# Pairing a minibinder with a LytTR-type domain

How do you hold on to a protein surface that offers both an exposed strand and a stretch of greasy side chains bordered by charges? The strand calls for backbone hydrogen bonds, the greasy side chains call for a cover of matching shape, and any charge that gets buried needs a partner. That was the problem posed by our target, an HTH LytTR-type domain-containing protein from Paucilactobacillus.

The target sequence: MKVNFHQDKSLLDNEMVVEVSANQLSQPVIDLIKTLSNDNYSSKVLPITIDDKTKMIQFKDIIAIEVLKTDLTIVTNSQIFEVKGQLKNMLSKLPIESFAQVSKSAIINLDHLQSIEAGFSGNMVAILSHQVKMGISRKYLSDLKLKLRM

The starting 65-residue minibinder: STVNFTVEATFELPVKDKNGNTVLQPVTVRITRRARADTEEERRAILEYTADLLERIIRIAKRNQ

This is the structural model for those sequences.
């Protein structure tokens, strides 16, 4: 097995390309391409470090991320992760098309967004999967609406 | 920082020639991935994860035989 490192700045953030090369298109090669095309071999993961171990969290499982000072809380479909860090650095590791900052302290996954509703005091609230709720500050609301084409 | 990772492996798959004989065809799989990572440990973990994915792809290709 030969492993090479190559930088390609034309790829989107967190994009993966799988190339299959052979001297001719044979049935085993066709079967492999079909399997890869039909199966979700997702490598779309967020690395986080907990207790000096790095864990991989699938982007699709992340519902929202909140910060209090330097304590990040990552809310997922199955569990909650707590790590140290800054929200801006976390946002930079996430696919820009799927995640949006909604306040100084919160990022939401747009694929988990169910509705935007008015809260008790007139603030707007994002309603996410599993009834997770995140307040939306006015500074971020117009950008969120534009991203959602509202 | 943002880096691209490429992992590549060449392996052989059995194919039938026009006479019905089994010959080994070289097949190369290359995975190119863009990722953001803050530390060398995170960059290593992403590379290892991607390399493990490549090995899984090879096992699937051989199992489909």
């Amino acid at each position: 097995m030969k492993v090479n490192f190559h930088q390609d700045k034309s790829l989107l953030d967190n994009e993966m390309v799988v190339e299959v090369s052979a001297n001719q298109l044979s049935q085993p090669v066709i079967d492999l391409i079909k399997t890869l095309s039909n199966d979700n071999y997702s490598s779309k993961v967020l690395p986080i470090t907990i207790d000096d171990k790095t864990k991989m969290i699938q982007f699709k499982d992340i519902i929202a991320i909140e910060v209090l000072k330097t304590d990040l809380t990552i809310v997922t479909n199955s569990q909650i992760f707590e790590v140290k860090g800054q929200l801006k650095n976390m946002l930079s590791k996430l696919p820009i098309e799927s995640f949006a900052q909604v306040s100084k302290s919160a990022i939401i996954n747009l694929d988990h967004l169910q509705s935007i509703e008015a809260g008790f005091s007139g603030n707007m609230v994002a309603i996410l999967s599993h009834q997770v709720k995140m307040g939306i500050s006015r500074k971020y609301l117009s950008d969120l609406k534009l991203k959602l084409r509202m | 920082s943002t880096v691209n990772f490429t992992v590549e492996a060449t392996f052989e798959l059995p194919v039938k020639d026009k006479n019905g004989n089994t010959v080994l065809q070289p097949v190369t799989v290359r995975i190119t991935r863009r990722a953001r990572a803050d530390t060398e440990e995170e960059r290593r973990a992403i590379l290892e994860y991607t390399a493990d994915l490549l090995e899984r792809i090879i096992r699937i290709a051989k199992r489909n035989q």

The binder laid its second strand along target residues E15 to S21, while its helix covered the target's M16, Y41, V45 and M56. A script chose the substitutions, and each variant was compared with the parent sequence, meaning the best design up to that point. All structures and outcomes here were computed, and none was confirmed by experiment.

## The binder's strands

V29F is worth a look, because it was predicted to impair binding. The binder's valine had only grazed target V18, E19, V20 and L32. A phenyl ring may have been too bulky there, but the variant gave no reliable pose to inspect.

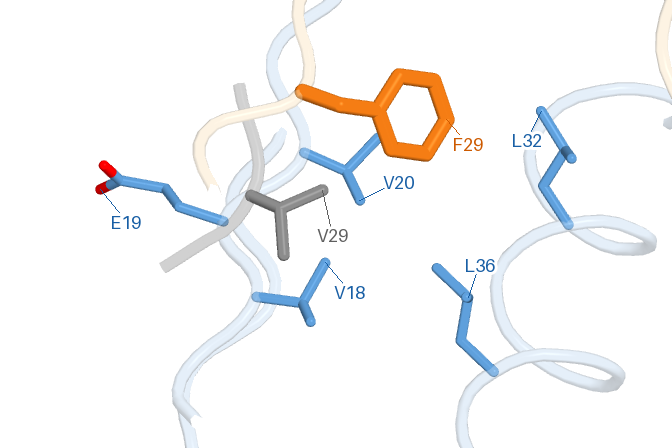
V29F near target V18, E19, V20, L32 and L36, with the old side chain gray, the new one orange and target residues blue. Here and below, any dashes link polar atoms that lie close in one sampled model; some don't hold up in repeat predictions, and the text doesn't count them.

Carrying R34L, the binder formed a predicted interaction that roughly matched the parent's. The arginine had made a salt bridge to target D13 and contacts with L11, N14 and E15. Leucine kept only the backbone hydrogen bond to E15, so the salt bridge seemed dispensable. The arginine stayed.

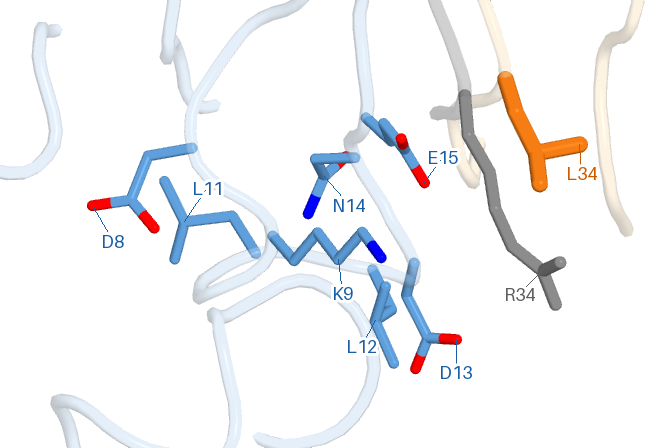
R34L beside target L11, D13, N14 and E15.

By the model's reckoning, the T6Q/Q25N variant was a weaker binder than its parent, with no dependable pose. Binder T6 had hardly met the target, whereas Q25 hydrogen-bonded to target N23, S26 and the Q24 backbone. Asparagine, one carbon shorter, may have fallen short, though T6Q could also have contributed.

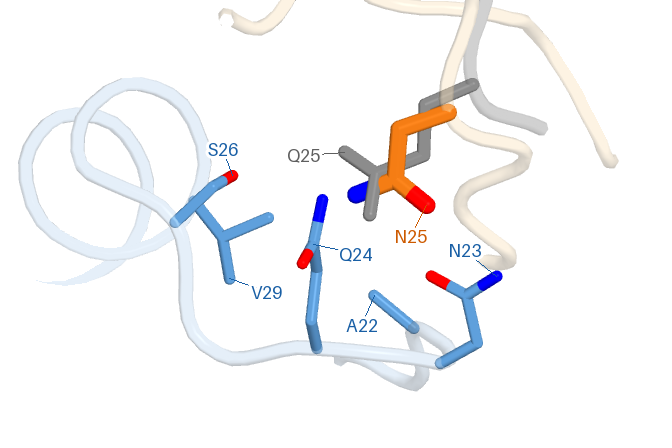
Q25N beside target N23, Q24 and S26.

The complex with the N4L/A45L/A61I variant was predicted to hold less tightly than the parent's, and its geometry was uncertain. Binder N4 had skimmed the target, while the two alanines rested against target T54 and L32. Larger side chains could have crowded those spots, but we cannot separate the three substitutions.

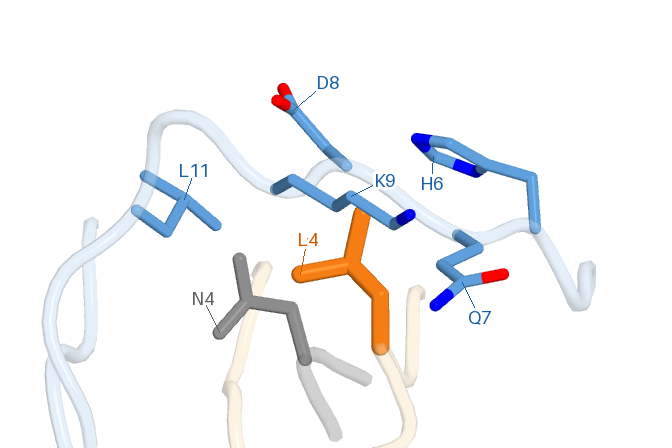
N4L near target H6, Q7 and D8.

## The helix and the strand beside it

The predicted effect of T50Y on affinity was beneficial. The binder's threonine had made no consistent contact. Tyrosine reached target M16 and hydrogen-bonded to the S43 backbone, while binder L53 and R33 gave up those respective contacts. A ring with a polar tip plausibly suited this boundary between greasy side chain and exposed backbone. This variant became the parent sequence.

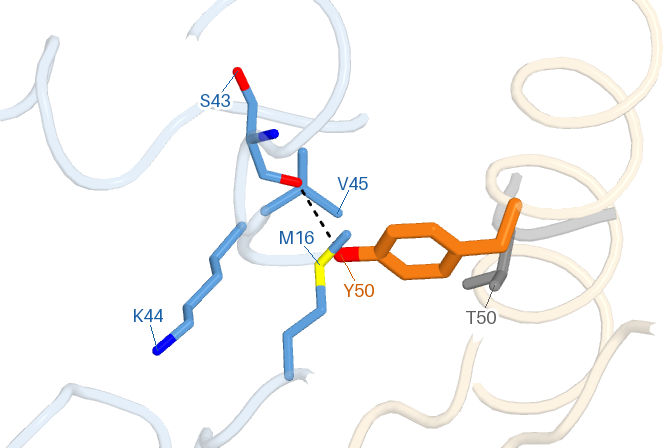
T50Y with target M16, S43, K44 and V45.

Next came I31L/E42N/I60R, and the result was a far looser predicted binder, which the model could not place with confidence. The binder's isoleucines had lain against target M16 and V18, and against Y41, respectively, while E42 paired with target K93. Reshaped packing, a lost salt bridge and a new charge beside an aromatic ring were all possible causes.

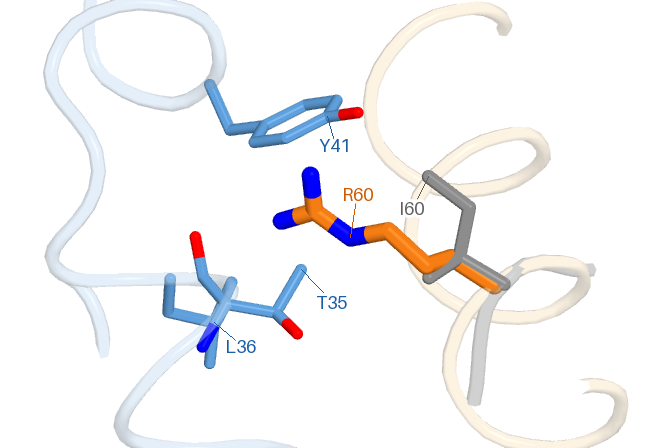
I60R, laid onto the earlier design's pose, near target T35, L36 and Y41.

V29G/A35E deserves a look, because it sharply impaired predicted binding and left no trustworthy pose. Both binder positions had touched the target only lightly. Glycine tends to destabilize strands, and glutamate added charge near target N14. With phenylalanine also disfavored, position 29 may have needed a medium-sized strand former, although A35E clouds that inference.

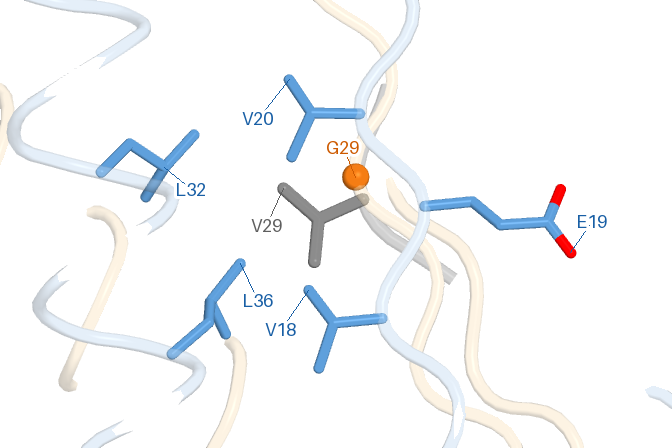
V29G near target V18, V20, L32 and L36.

With E41A/R56E, the binder's predicted interaction about equaled the parent's. Position 41 lost a glancing contact with target T54, and position 56 gained one with target Y41. Both seemed peripheral enough to tolerate a change of charge, and neither substitution was kept.

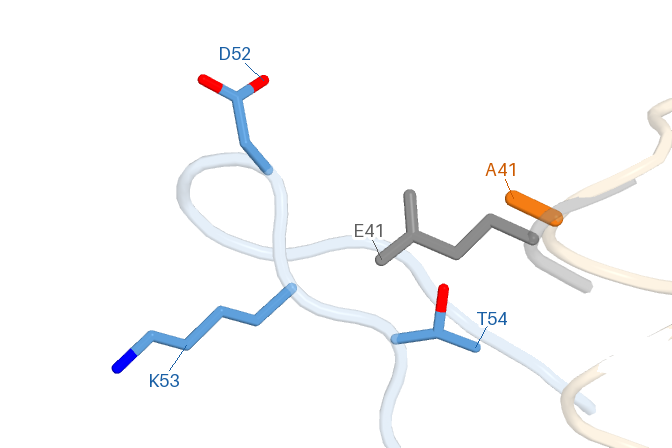
E41A near target D52, K53 and T54.

As the model saw it, P14I/I31V/E41H was a weaker binder than the parent, and its placement was unclear. Binder P14 and E41 had merely brushed the target, but I31 sat on target M16 and V18. Valine's missing carbon might have loosened that fit, though the other substitutions could have mattered too.

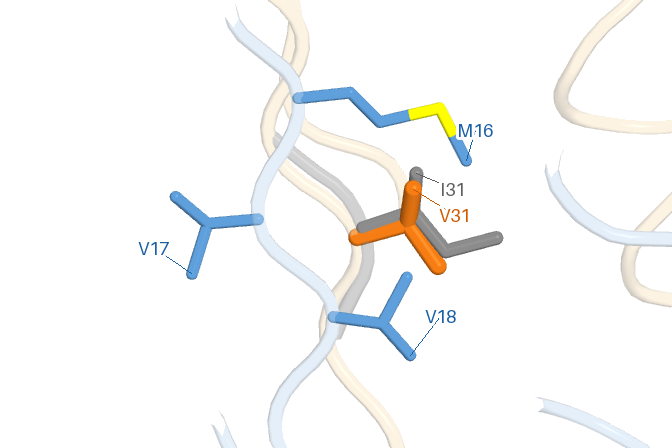
I31V, laid onto the earlier design's pose, beside target M16, V17 and V18.

## The strand edge and the helix face

The T32W/I46M complex was predicted to be tighter than the parent's. Tryptophan preserved the backbone pairing with target V17 and added side-chain packing against it. Methionine still touched target P47 but lost M56. Elsewhere, binder R30 gained a salt bridge to target E19, and binder E42 a hydrogen bond to target T49. Neither substitution could claim the credit alone, and both were carried forward.

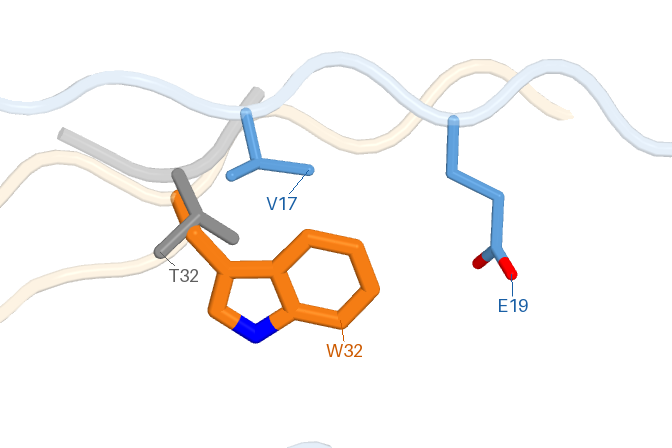
T32W beside target V17 and E19.

For E41F/Y49E, the expected effect on affinity was strongly detrimental, and no clear pose emerged. Binder Y49 had covered target V45 and M56, a nonpolar patch where a carboxylate would be costly to bury. That seemed the likelier cause, since position 41 had scarcely touched the target, but it was not tested alone.

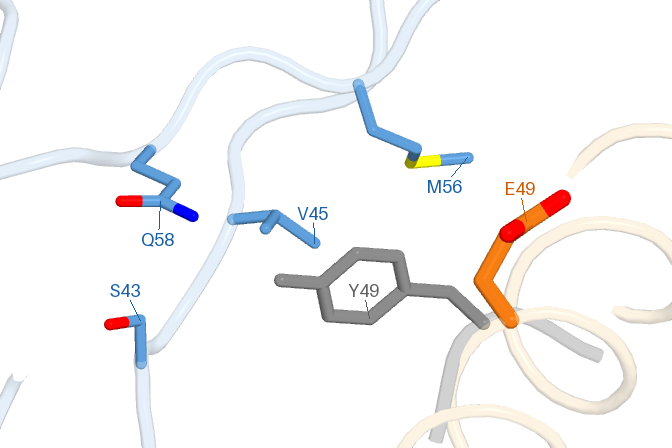
Y49E, laid onto the earlier design's pose, near target S43, V45, M56 and Q58.

When R30V was evaluated, the binder was predicted to be about as tight as its parent. Valine lost the salt bridge to target E19 but retained the backbone hydrogen bond with it. Here again, the strand pairing apparently mattered more than the ion pair. The parent sequence was unchanged.

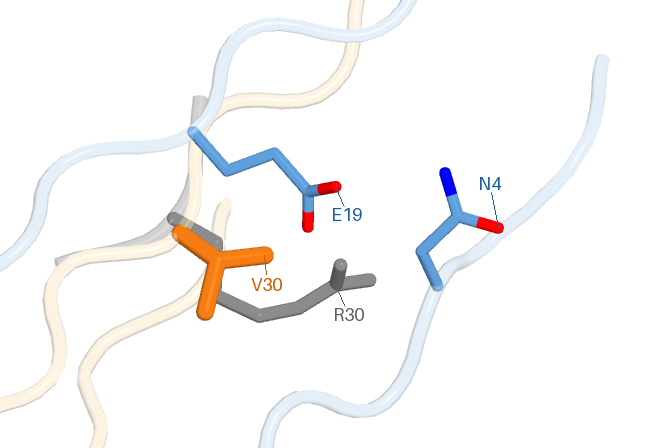
R30V with target N4 and E19.

R30Q/W32M/R33E merits a look, because it greatly weakened predicted binding, leaving no credible pose. Binder R30 had just proved replaceable by valine, which points toward the other two substitutions. Methionine removed the ring on target V17. Glutamate replaced an arginine lying against target N14, M16 and K44, and although the lysine might have welcomed an acid, the shorter side chain could have sacrificed packing.

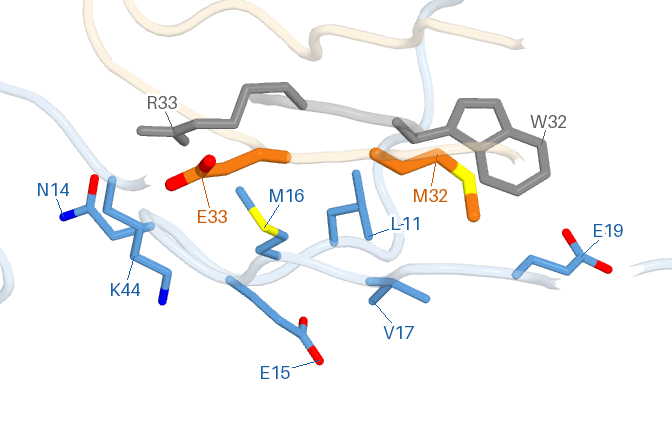
R33E and W32M with target N14, M16, V17 and K44.

Bearing I31M/I57M, the binder made a weaker predicted interaction than the parent did. Binder M31 kept target V18 but lost M16, while binder M57 added target T35 and S42 to its contacts with L36 and Y41. So touching more residues was not enough. Flexible methionines may have fitted less firmly than branched isoleucines.

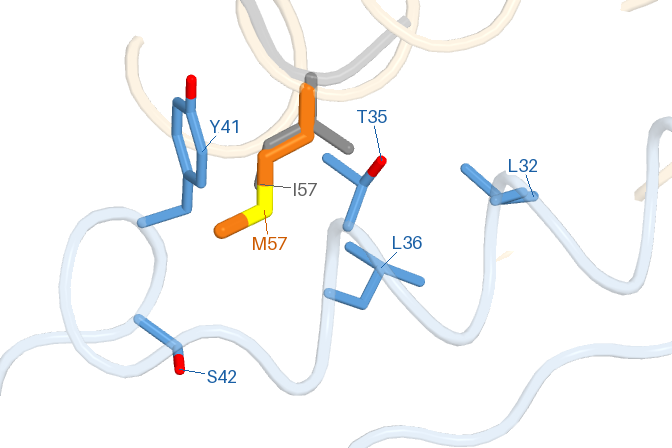
I57M among target T35, L36, Y41 and S42.

The model judged D38L/Y49G a much weaker binder than the parent and found no convincing pose. Leucine could not reproduce binder D38's salt bridge to target K93 or its hydrogen bond to target N89. Glycine removed the cover from target V45 and M56, and is also a poor helix former. Either loss might have sufficed.

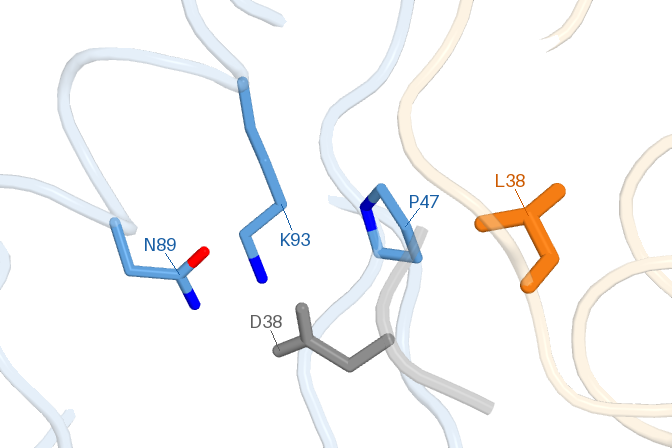
D38L, laid onto the earlier design's pose, near target P47, N89 and K93.

## Around the target's K93 and P28

The complex with T2W/W32T/R36P was predicted to hold far more tightly than the parent's. Binder T2 had only grazed target D13. Tryptophan spread across target D13, N14, K93, L94 and P95 and hydrogen-bonded to the S92 backbone, a good use for a broad ring with an NH donor.

Proline gave up the arginine's hydrogen bond to target S92, but packed against F59 and K93 and removed a positive charge beside that lysine. Position 32 returned to threonine, still paired with target V17 and now touching L11, so tryptophan was not essential there. All three substitutions entered the parent sequence, with their separate contributions unresolved.

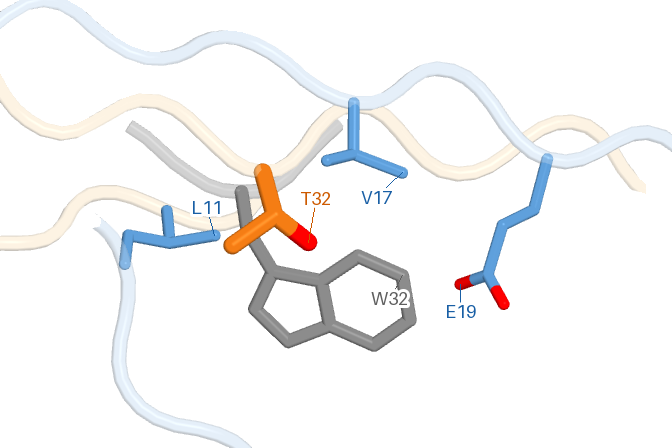
W32T beside target L11, V17 and E19.

The computed effect of W2L/P14V/T32L on affinity was severely detrimental. Binder L2 reached only target D13, abandoning the rest of the tryptophan's footprint. Binder V14 skimmed target P28 as proline had, and binder L32 kept its backbone pairing while shifting its packing from target L11 to E19. Losing the large ring was the most plausible cause, though it was not isolated.

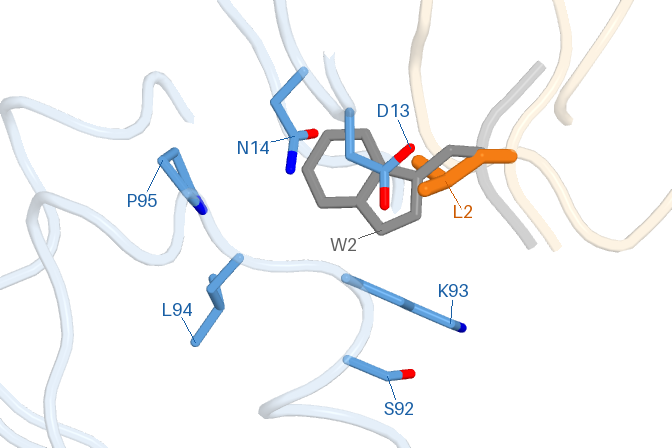
W2L with target D13, N14 and S92 through P95.

Then Q65M was evaluated, and it gave a far looser predicted binder. Both glutamine and methionine rested on target P28, so the local contacts did not explain the drop. Far away, binder W2 lost target L94 and P95, for no evident reason. Glutamine was retained.

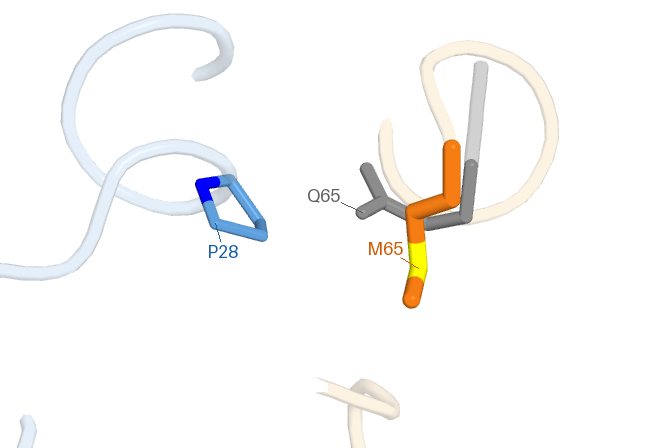
Q65M beside target P28.

P36D is worth a look, because it impaired predicted binding. You might expect an acid to suit target K93, but aspartate only packed against it, formed no salt bridge and lost target F59. Binder W2 also lost its contacts with target S92, K93 and L94. The rigid, nonpolar proline may have both suited F59 and helped position the tryptophan, and it stayed.

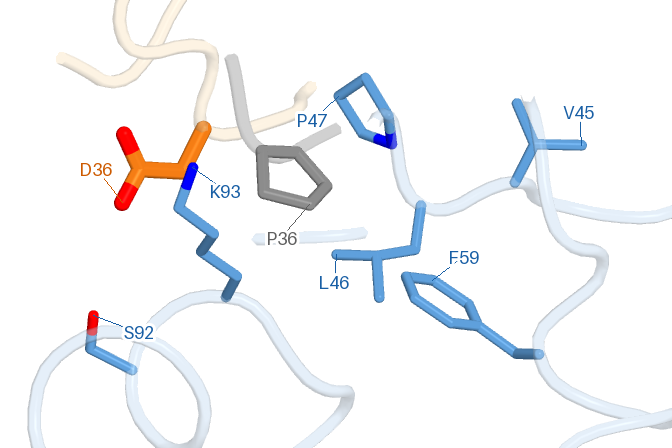
P36D near target F59, S92 and K93.

## What this target wants

The best design was the T2W/W32T/R36P variant, which differed from the start by T2W/R36P/I46M/T50Y. It was predicted to bind far better than the starting design, with a confidently modelled interface.

Its sequence: SWVNFTVEATFELPVKDKNGNTVLQPVTVRITRRAPADTEEERRAMLEYYADLLERIIRIAKRNQ

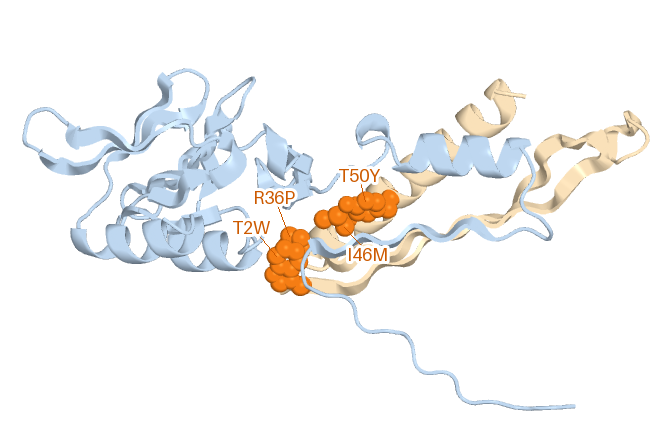
The final complex, with the target pale blue, the binder pale orange and side chains that differ from the start as orange spheres.

The predictions favored a binder strand paired with the target's backbone through positions 28, 30, 32 and 34, with nonpolar packing beside it. They favored tyrosine at binder position 50, reaching target M16 and S43, tryptophan at 2, against target K93 to P95, and proline at 36, against target F59. Valine at 29 and, less explicably, glutamine at 65 were also preferred to the alternatives tried.

Evidence from combined substitutions, which is less certain, supported keeping binder I31 on target M16 and V18, binder Y49 on target V45 and M56, and binder I57 and I60 on target Y41. The same went for the binder's polar Q25, its long R33, and its acidic D38 and E42 beside target K93. The salt bridges from binder R30 and R34 each appeared optional.

What the predictions disfavored was glycine in the binder's strand or helix, charge against the target's nonpolar patches, and shrinking the aromatic side chains that covered them.